The starting design was a 69-residue minibinder that lay against a bacterial DUF5615 domain-containing protein, making most of its contacts through its first helix and reaching one edge of the site with its second.

Target sequence: MKLLLDENMNPRFRHYLSAEHDVRSVGYMGWLGKVNGELLALARDEFDVLITLDQDMECQQNLTAEDVAVIVLRAGTDDINVLRTLAPQILERLHTIERGNFYSIPPKEQT

Starting binder sequence: SQREKDKDKLETLKYKLEDLGPAMGPSFALKAKNGSLTPVENSDYQKSKAAAIKYQKQYDAALAKIQAQ

Structure prediction before any mutation:
């Protein structure tokens, strides 16, 4: 799959996914400083999944079936030592992921 | 340790600078100099250039901190 790392992601994170997937960062694409709606529009035709630390994106954006899937990492940090522990869960999610949906990793707790 | 955290910061900044290579490549730099970028392309290029200047300053400061330890 083609995976886009949002501007707030640690770019070192690419190496934990790139064995199986084509992973690019927003910086690599020259898309720094795009607001979320602009970024999603740019990613729609070039990527399958956007990975972000922006936990508010789900509340702010409505996705259609043509849009990328969005994985929100609930890590609370860009520390690579924390982020790398989430890579197996991301790789597992990618097997069942569907465009136009939000996914949280780790999953949100239910009250 | 603090030294390990400082090295991780340095490595992260190195990767941020390397990521900007394609967006600031010689082709884009030449087009920017010649005025042949579209307004959107020029805005994107200027943002990448500003980020590179910022990351380089942060990298140099982090390296100096590590070398002082």
């Amino acid at each position: 799959m083609k995976l886009l790392l949002d501007e707030n992601m640690n770019p070192r994170f690419r190496h934990y996914l790139s064995a199986e997937h084509d992973v690019r960062s927003v910086g690599y694409m020259g898309w720094l400083g795009k607001v979320n709606g602009e970024l999603l529009a740019l990613a729609r035709d070039e990527f399958d999944v956007l990975i972000t630390l922006d936990q508010d994106m789900e509340c702010q954006q409505n996705l259609t079936a043509e849009d990328v899937a969005v994985i929100v990492l609930r890590a609370g940090t860009d520390d690579i030592n924390v982020l790398r522990t989430l890579a197996p869960q991301i790789l597992e999610r990618l097997h069942t992921i569907e465009r136009g949906n939000f996914y949280s990793i780790p999953p949100k707790e239910q009250t | 340790s603090q030294r390990e955290k400082d090295k991780d910061k340095l490595e992260t900044l190195k990767y941020k600078l390397e990521d900007l290579g394609p967006a600031m490549g010689p082709s884009f730099a030449l087009k920017a100099k010649n005025g042949s970028l579209t307004p959107v392309e020029n805005s994107d290029y200027q943002k990448s250039k500003a980020a590179a200047i910022k990351y380089q300053k942060q990298y140099d400061a982090a390296l100096a901190k590590i070398q002082a330890q």

On the binder's first helix, Asp8 formed a salt bridge and a backbone hydrogen bond with target Arg12, and a hydrogen bond with target Asn81. Binder Glu11, Tyr15 and Lys16 rested on the target patch made up of Pro11, Arg12 and His15, while binder Thr12 hydrogen-bonded to target Asn10. Further along, binder Asp19 hydrogen-bonded to target Ser25, and binder Leu20 and Pro22 lay against target Gly27 and Tyr28, respectively. From the second helix, Asp44 formed a salt bridge with target Lys34.

All structures and binding outcomes described here were computed, and none was measured. Each candidate was built from and compared with the template, meaning the best design up to that point.

When K47D was applied, binding was predicted to weaken. Binder Lys47, on the second helix, had only grazed target Leu32 and Gly33, and the aspartate candidate could not be placed reliably on the target. Such light contacts did not explain the loss, and the starting design remained the template.

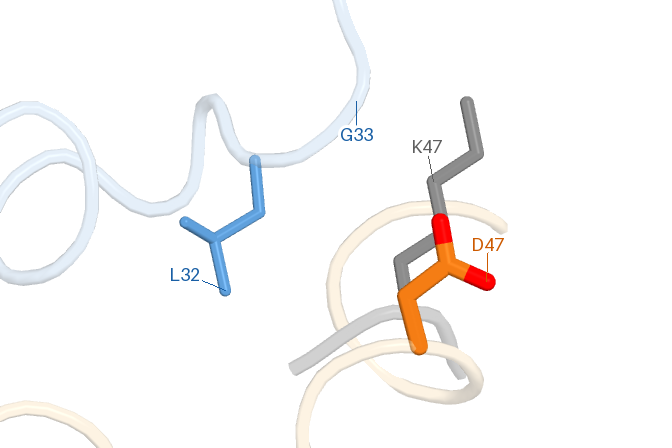
K47D is laid onto the earlier design's pose beside target Leu32 and Gly33, with the old side chain in gray, the new one in orange and target residues in blue. Here and below, any dashes link polar atoms that lie close in one sampled model; some don't hold up in repeat predictions, and the text doesn't count them.

K47R against the template was a tie in predicted binding. The arginine gained a hydrogen bond to the backbone of target Leu32, but brought its positive charge close to target Lys34. The two effects may have cancelled, and the template was unchanged.

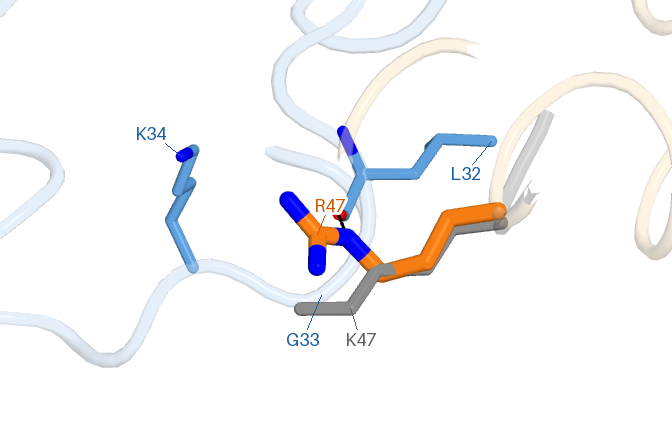
K47R is shown with target Leu32, Gly33 and Lys34.

What D19N did to modelled binding was weaken it, so it was set aside. Binder Asp19 had hydrogen-bonded to target Ser25, and no dependable pose emerged with asparagine. An amide is about the size of a carboxylate and can still hydrogen-bond, which suggested that the negative charge, or the stronger acceptor it provides, mattered here.

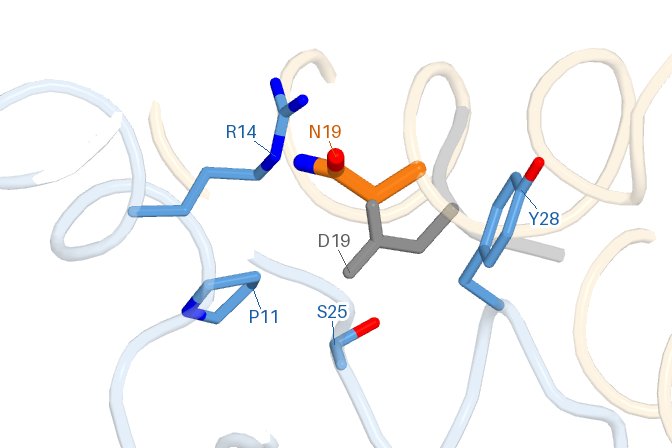
D19N is shown among target Pro11, Arg14, Ser25 and Tyr28.

With D8N applied, binding was expected to persist about unchanged. Binder Asn8 kept the backbone hydrogen bond with target Arg12, while losing the salt bridge to that residue and the hydrogen bond to target Asn81. Those interactions therefore seemed dispensable when the side chain stayed small and polar. The template kept Asp8.

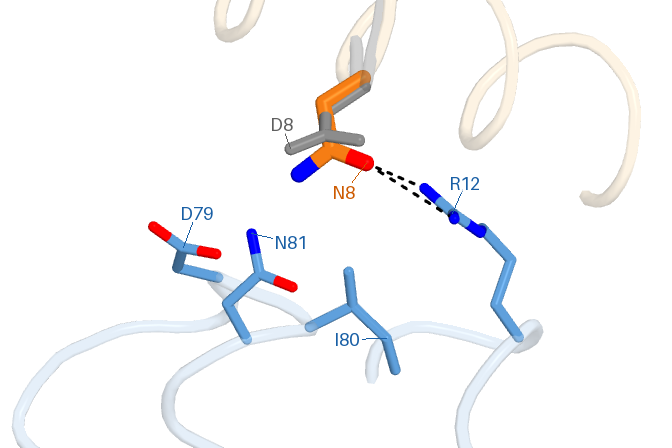
D8N is shown with target Arg12, Asp79, Ile80 and Asn81.

Between A23R and the template, computed binding came out about even. Binder Ala23 had brushed target Gly27, Tyr28 and Gly30, whereas arginine hydrogen-bonded to the backbone of target Tyr28 and Met29 and lay against Met29 and Gly30. The cost of ordering and desolvating a long, charged side chain may have offset these contacts. The substitution was not retained.

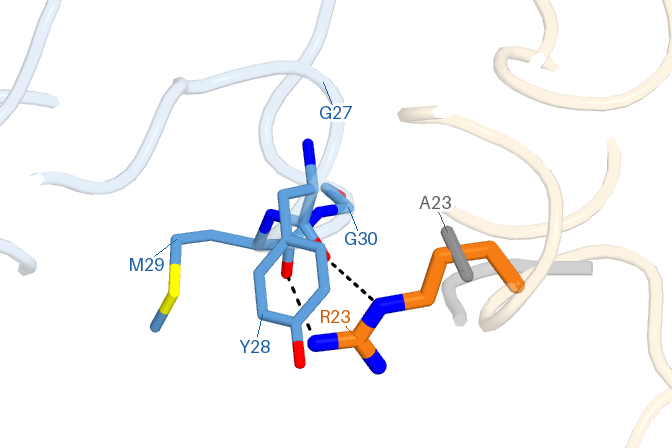
A23R is shown beside target Gly27, Tyr28, Met29 and Gly30.

The predicted effect of D44S was to weaken binding, and Asp44 stayed. The substitution removed the binder's salt bridge to target Lys34, and the candidate's placement was uncertain. Serine is short and neutral, so a likely reading was that the charge pair helped hold the second helix against this target loop.

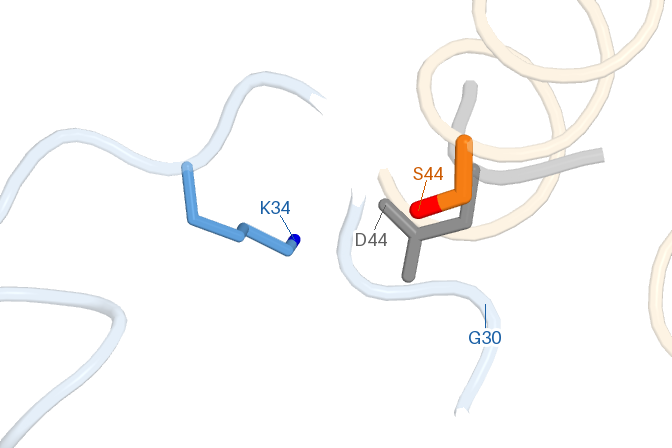
D44S is shown with target Gly30 and Lys34.

When V40Y was introduced, the hold on the target was predicted to loosen. Binder Val40, on the second helix, had made only glancing contact with target Lys34. A bulky ring might have crowded the nearby salt bridge, but there was no trustworthy pose to confirm this. Valine was kept.

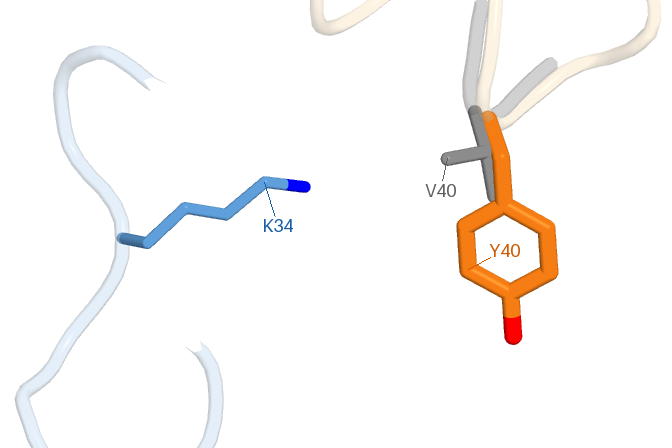
V40Y is shown next to target Lys34.

For P22V, A23M and D44W together against the template, the predicted advantage went to the template. The candidate replaced the proline resting on target Tyr28, enlarged the neighbouring alanine and removed the acid paired with target Lys34. It could not be positioned with confidence. Losing Asp44 may have been enough, given D44S, but the effects could not be separated.

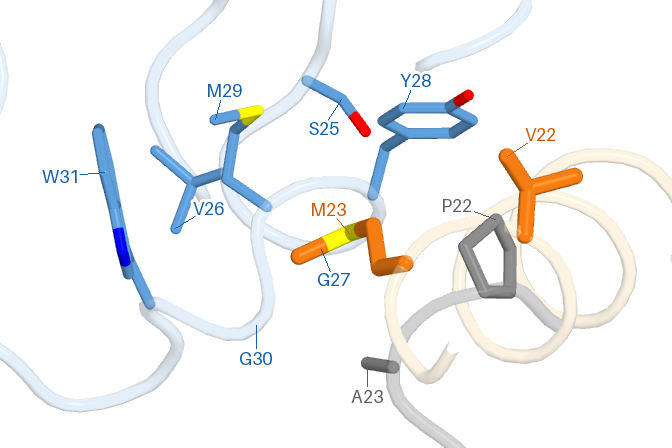
A23M and P22V are laid onto the earlier design's pose along the target stretch from Ser25 to Trp31.

What T12Y, D19W and D44I jointly did to computed binding was reduce it, and none was kept. Small polar binder residues that had engaged target Asn10, Ser25 and Lys34 all became bulkier and more hydrophobic, and no reliable pose resulted. This fitted the earlier losses at positions 19 and 44, but said little about Thr12 alone.

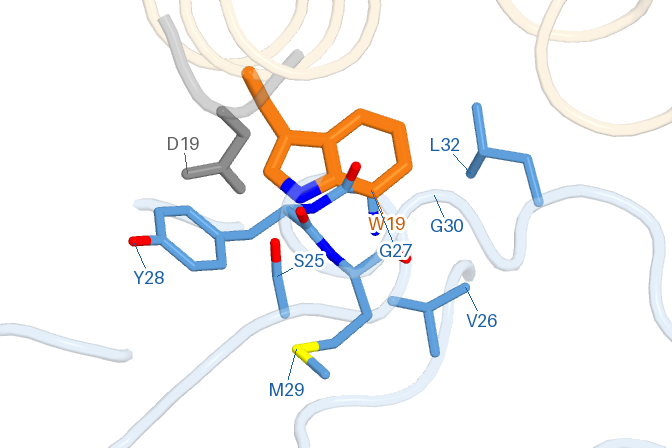
D19W is laid onto the earlier design's pose near target Ser25, Gly27 and Tyr28.

With D8H in place, binding was expected to weaken. Binder Asp8 had engaged target Arg12 and Asn81, and the histidine candidate had no well-defined placement. Since neutral asparagine had been tolerated, the size or shape of the ring was a likelier cause than the missing charge. The template stood.

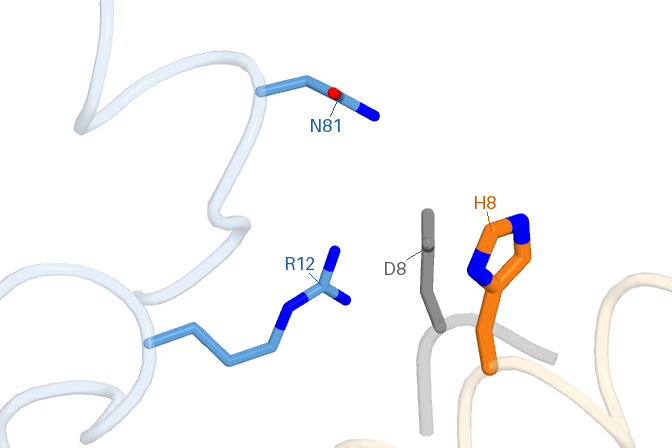
D8H is shown with target Arg12 and Asn81.

Y15E against the template gave the candidate the advantage in predicted binding. Like the tyrosine, binder Glu15 lay against target Pro11, Arg12 and His15, but it added a salt bridge to target Arg14 and a hydrogen bond to His15. Glutamate apparently suited this basic patch because its methylene groups preserved the packing while its carboxylate found polar partners. This candidate became the template.

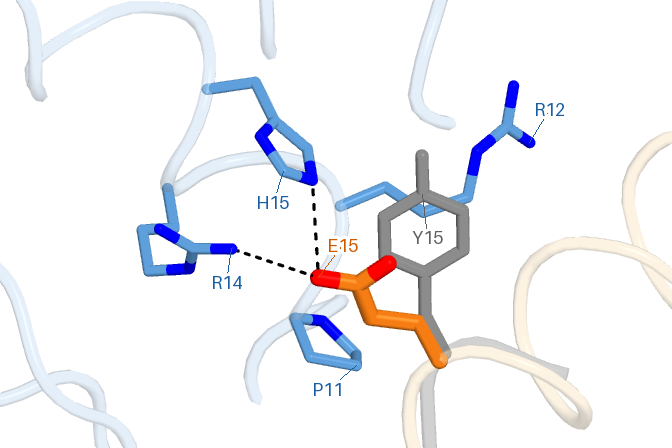
Y15E is shown among target Pro11, Arg12, Arg14 and His15.

What G21K, P26R and K47R did together was strengthen predicted binding greatly. Binder position 21 had no lasting target contact before or after. Binder Arg26 formed a hydrogen bond to the backbone of target Tyr28, where proline had made no steady contact, and binder Arg47 sat near the like charge of target Lys34. The new bond was a plausible contributor, as was a steadier first helix, since glycine and proline both tend to disrupt helices. K47R alone had been neutral earlier, and no single substitution could be credited. All three joined Y15E in the template.

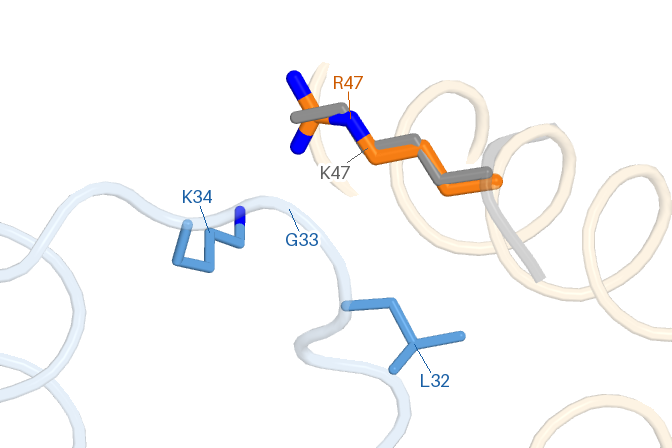
K47R is shown beside target Leu32, Gly33 and Lys34.

When E11D, D19L and R47W were applied, binding was predicted to weaken sharply, and the binder took up a different pose. Binder Asp11 lost the packing that glutamate had made on target Arg12. Binder position 19 left target Ser25 and Tyr28 and merely skimmed target Asp79 and Asn81. Binder Trp47 hydrogen-bonded to the backbone of target Glu7 and Met9 and lay against Met9, Asn10 and Pro11. These new contacts evidently did not make up for the original arrangement, and the candidate was dropped.

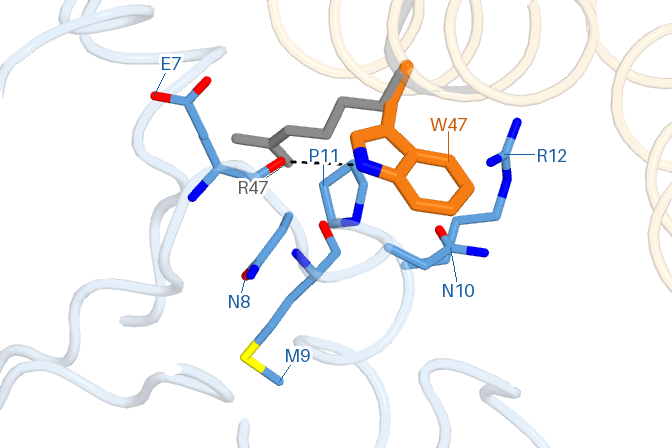
R47W is shown with the old binder laid onto the new pose, near target Glu7, Met9, Asn10 and Pro11.

V40I and the template were about level in modelled binding. Isoleucine, like valine, only grazed target Lys34. Taken with V40Y, this suggested that the position accepted a modest aliphatic extension more readily than a large ring, without benefiting from it. The binder kept Val40.

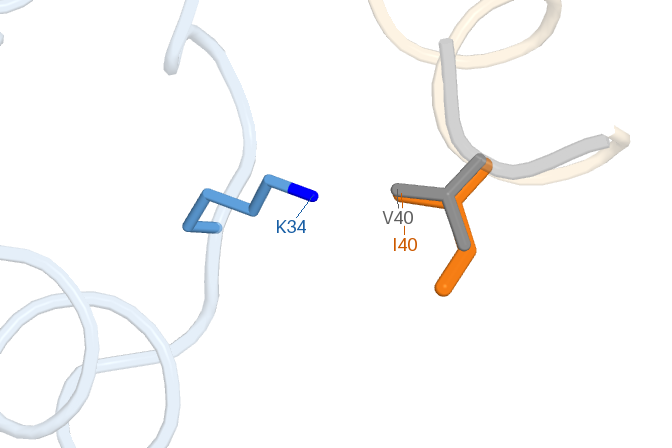
V40I is shown next to target Lys34.

The combined effect of D19S, P22L and A23V was a steep fall in predicted binding. In the template, binder Asp19 had bonded to target Ser25 and, with Pro22, rested on target Tyr28, while Ala23 lay lightly alongside. The candidate had no credible pose and was discarded. Losing the carboxylate agreed with D19N, though the larger residues at 22 and 23 may also have contributed.

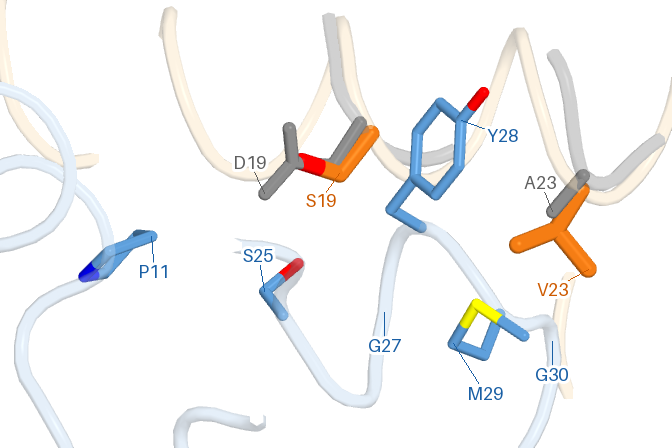
D19S and A23V are laid onto the earlier design's pose near target Ser25, Gly27, Tyr28 and Gly30.

Once E11K was made, binding was expected to be far weaker. Binder Glu11 had lain against target Arg12, and the lysine candidate could not be placed reliably. Although the glutamate had formed no salt bridge, reversing its charge beside an arginine probably introduced repulsion. Glu11 stayed.

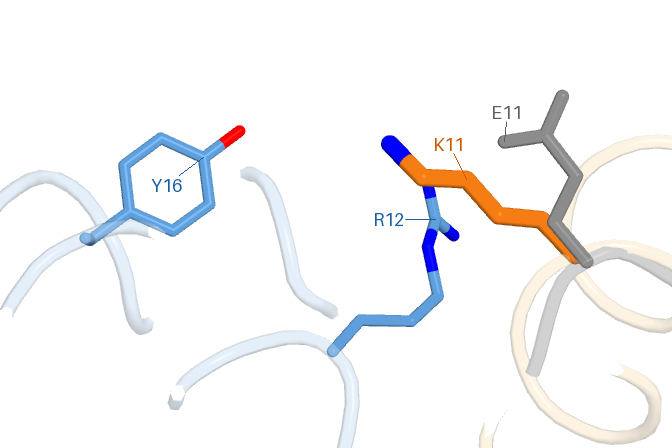
E11K is laid onto the earlier design's pose with target Arg12 and Tyr16.

D8V against the template left the template far ahead in computed binding. Binder Asp8 had held its bonds to target Arg12 and Asn81 despite the nearby negative charge of target Asp79, while valine gave no convincing pose. Together with the asparagine and histidine results, this pointed to a need for a side chain that was both compact and polar.

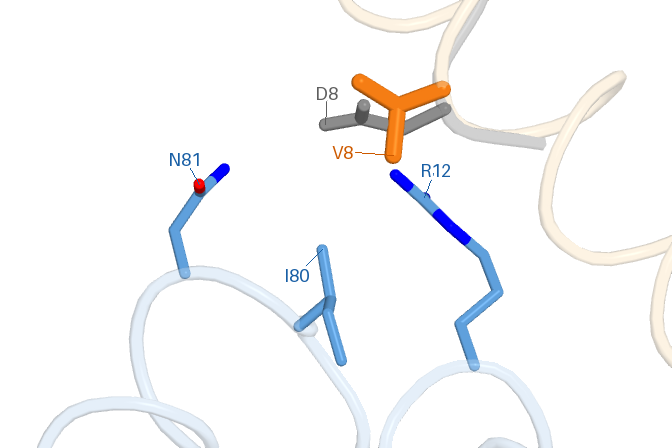
D8V is laid onto the earlier design's pose beside target Arg12, Ile80 and Asn81.

What E15D did to predicted binding was weaken it, so Glu15 was retained. Binder Asp15 still rested on target Pro11 and Arg12, but lost the salt bridge to target Arg14 and its contacts with His15. With the same charge and one methylene fewer, aspartate seemed simply to lack the reach.

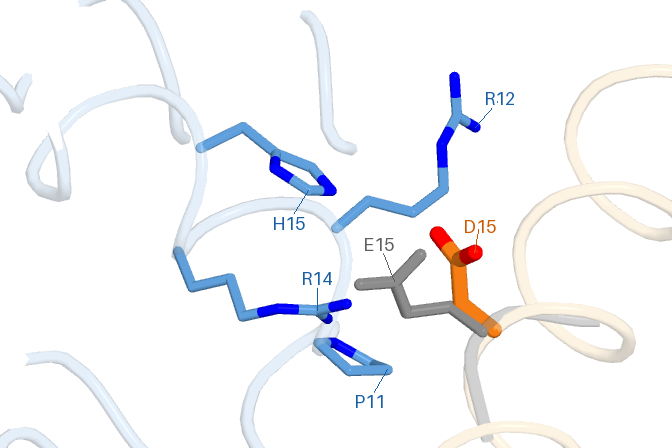
E15D is shown among target Pro11, Arg12, Arg14 and His15.

The best design overall carried Y15E, G21K, P26R and K47R. It was predicted to bind far better than the starting design, and its interface was modelled with confidence.

Final binder sequence: SQREKDKDKLETLKEKLEDLKPAMGRSFALKAKNGSLTPVENSDYQRSKAAAIKYQKQYDAALAKIQAQ

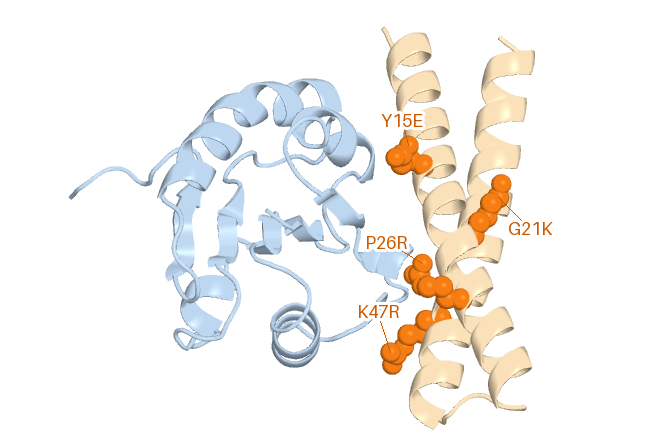
The whole final complex is shown with the target in pale blue, the binder in pale orange and the side chains that differ from the start as orange spheres.

The predictions favored a binder that presented acidic and polar side chains to the target's Arg12, Arg14 and His15. Binder position 15 did best with glutamate, long enough to reach Arg14 and His15. Position 8 accepted aspartate or asparagine, but not histidine or valine, and position 11 strongly preferred glutamate to lysine. Elsewhere, aspartate was favored at binder position 19, facing target Ser25 and Tyr28, and at 44, facing target Lys34. Binder Thr12, Lys16, Leu20 and Pro22 filled out the interface, although none was varied alone. Lys21, Arg26 and Arg47 were favored as a set, with Arg26 reaching the backbone of target Tyr28.

The predictions argued against neutralizing binder position 19 or 44, shortening the acid at 15, or placing a positive charge at 11, an aspartate at 47 or a large ring at 40. Every combination that put bulkier hydrophobic residues into the interface fared worse, though each also removed Asp19 or Asp44. Extra hydrogen bonds from position 23 or 47 brought no clear gain by themselves. Above all, the modelled site favored side chains whose charge and length both matched the target residues opposite them.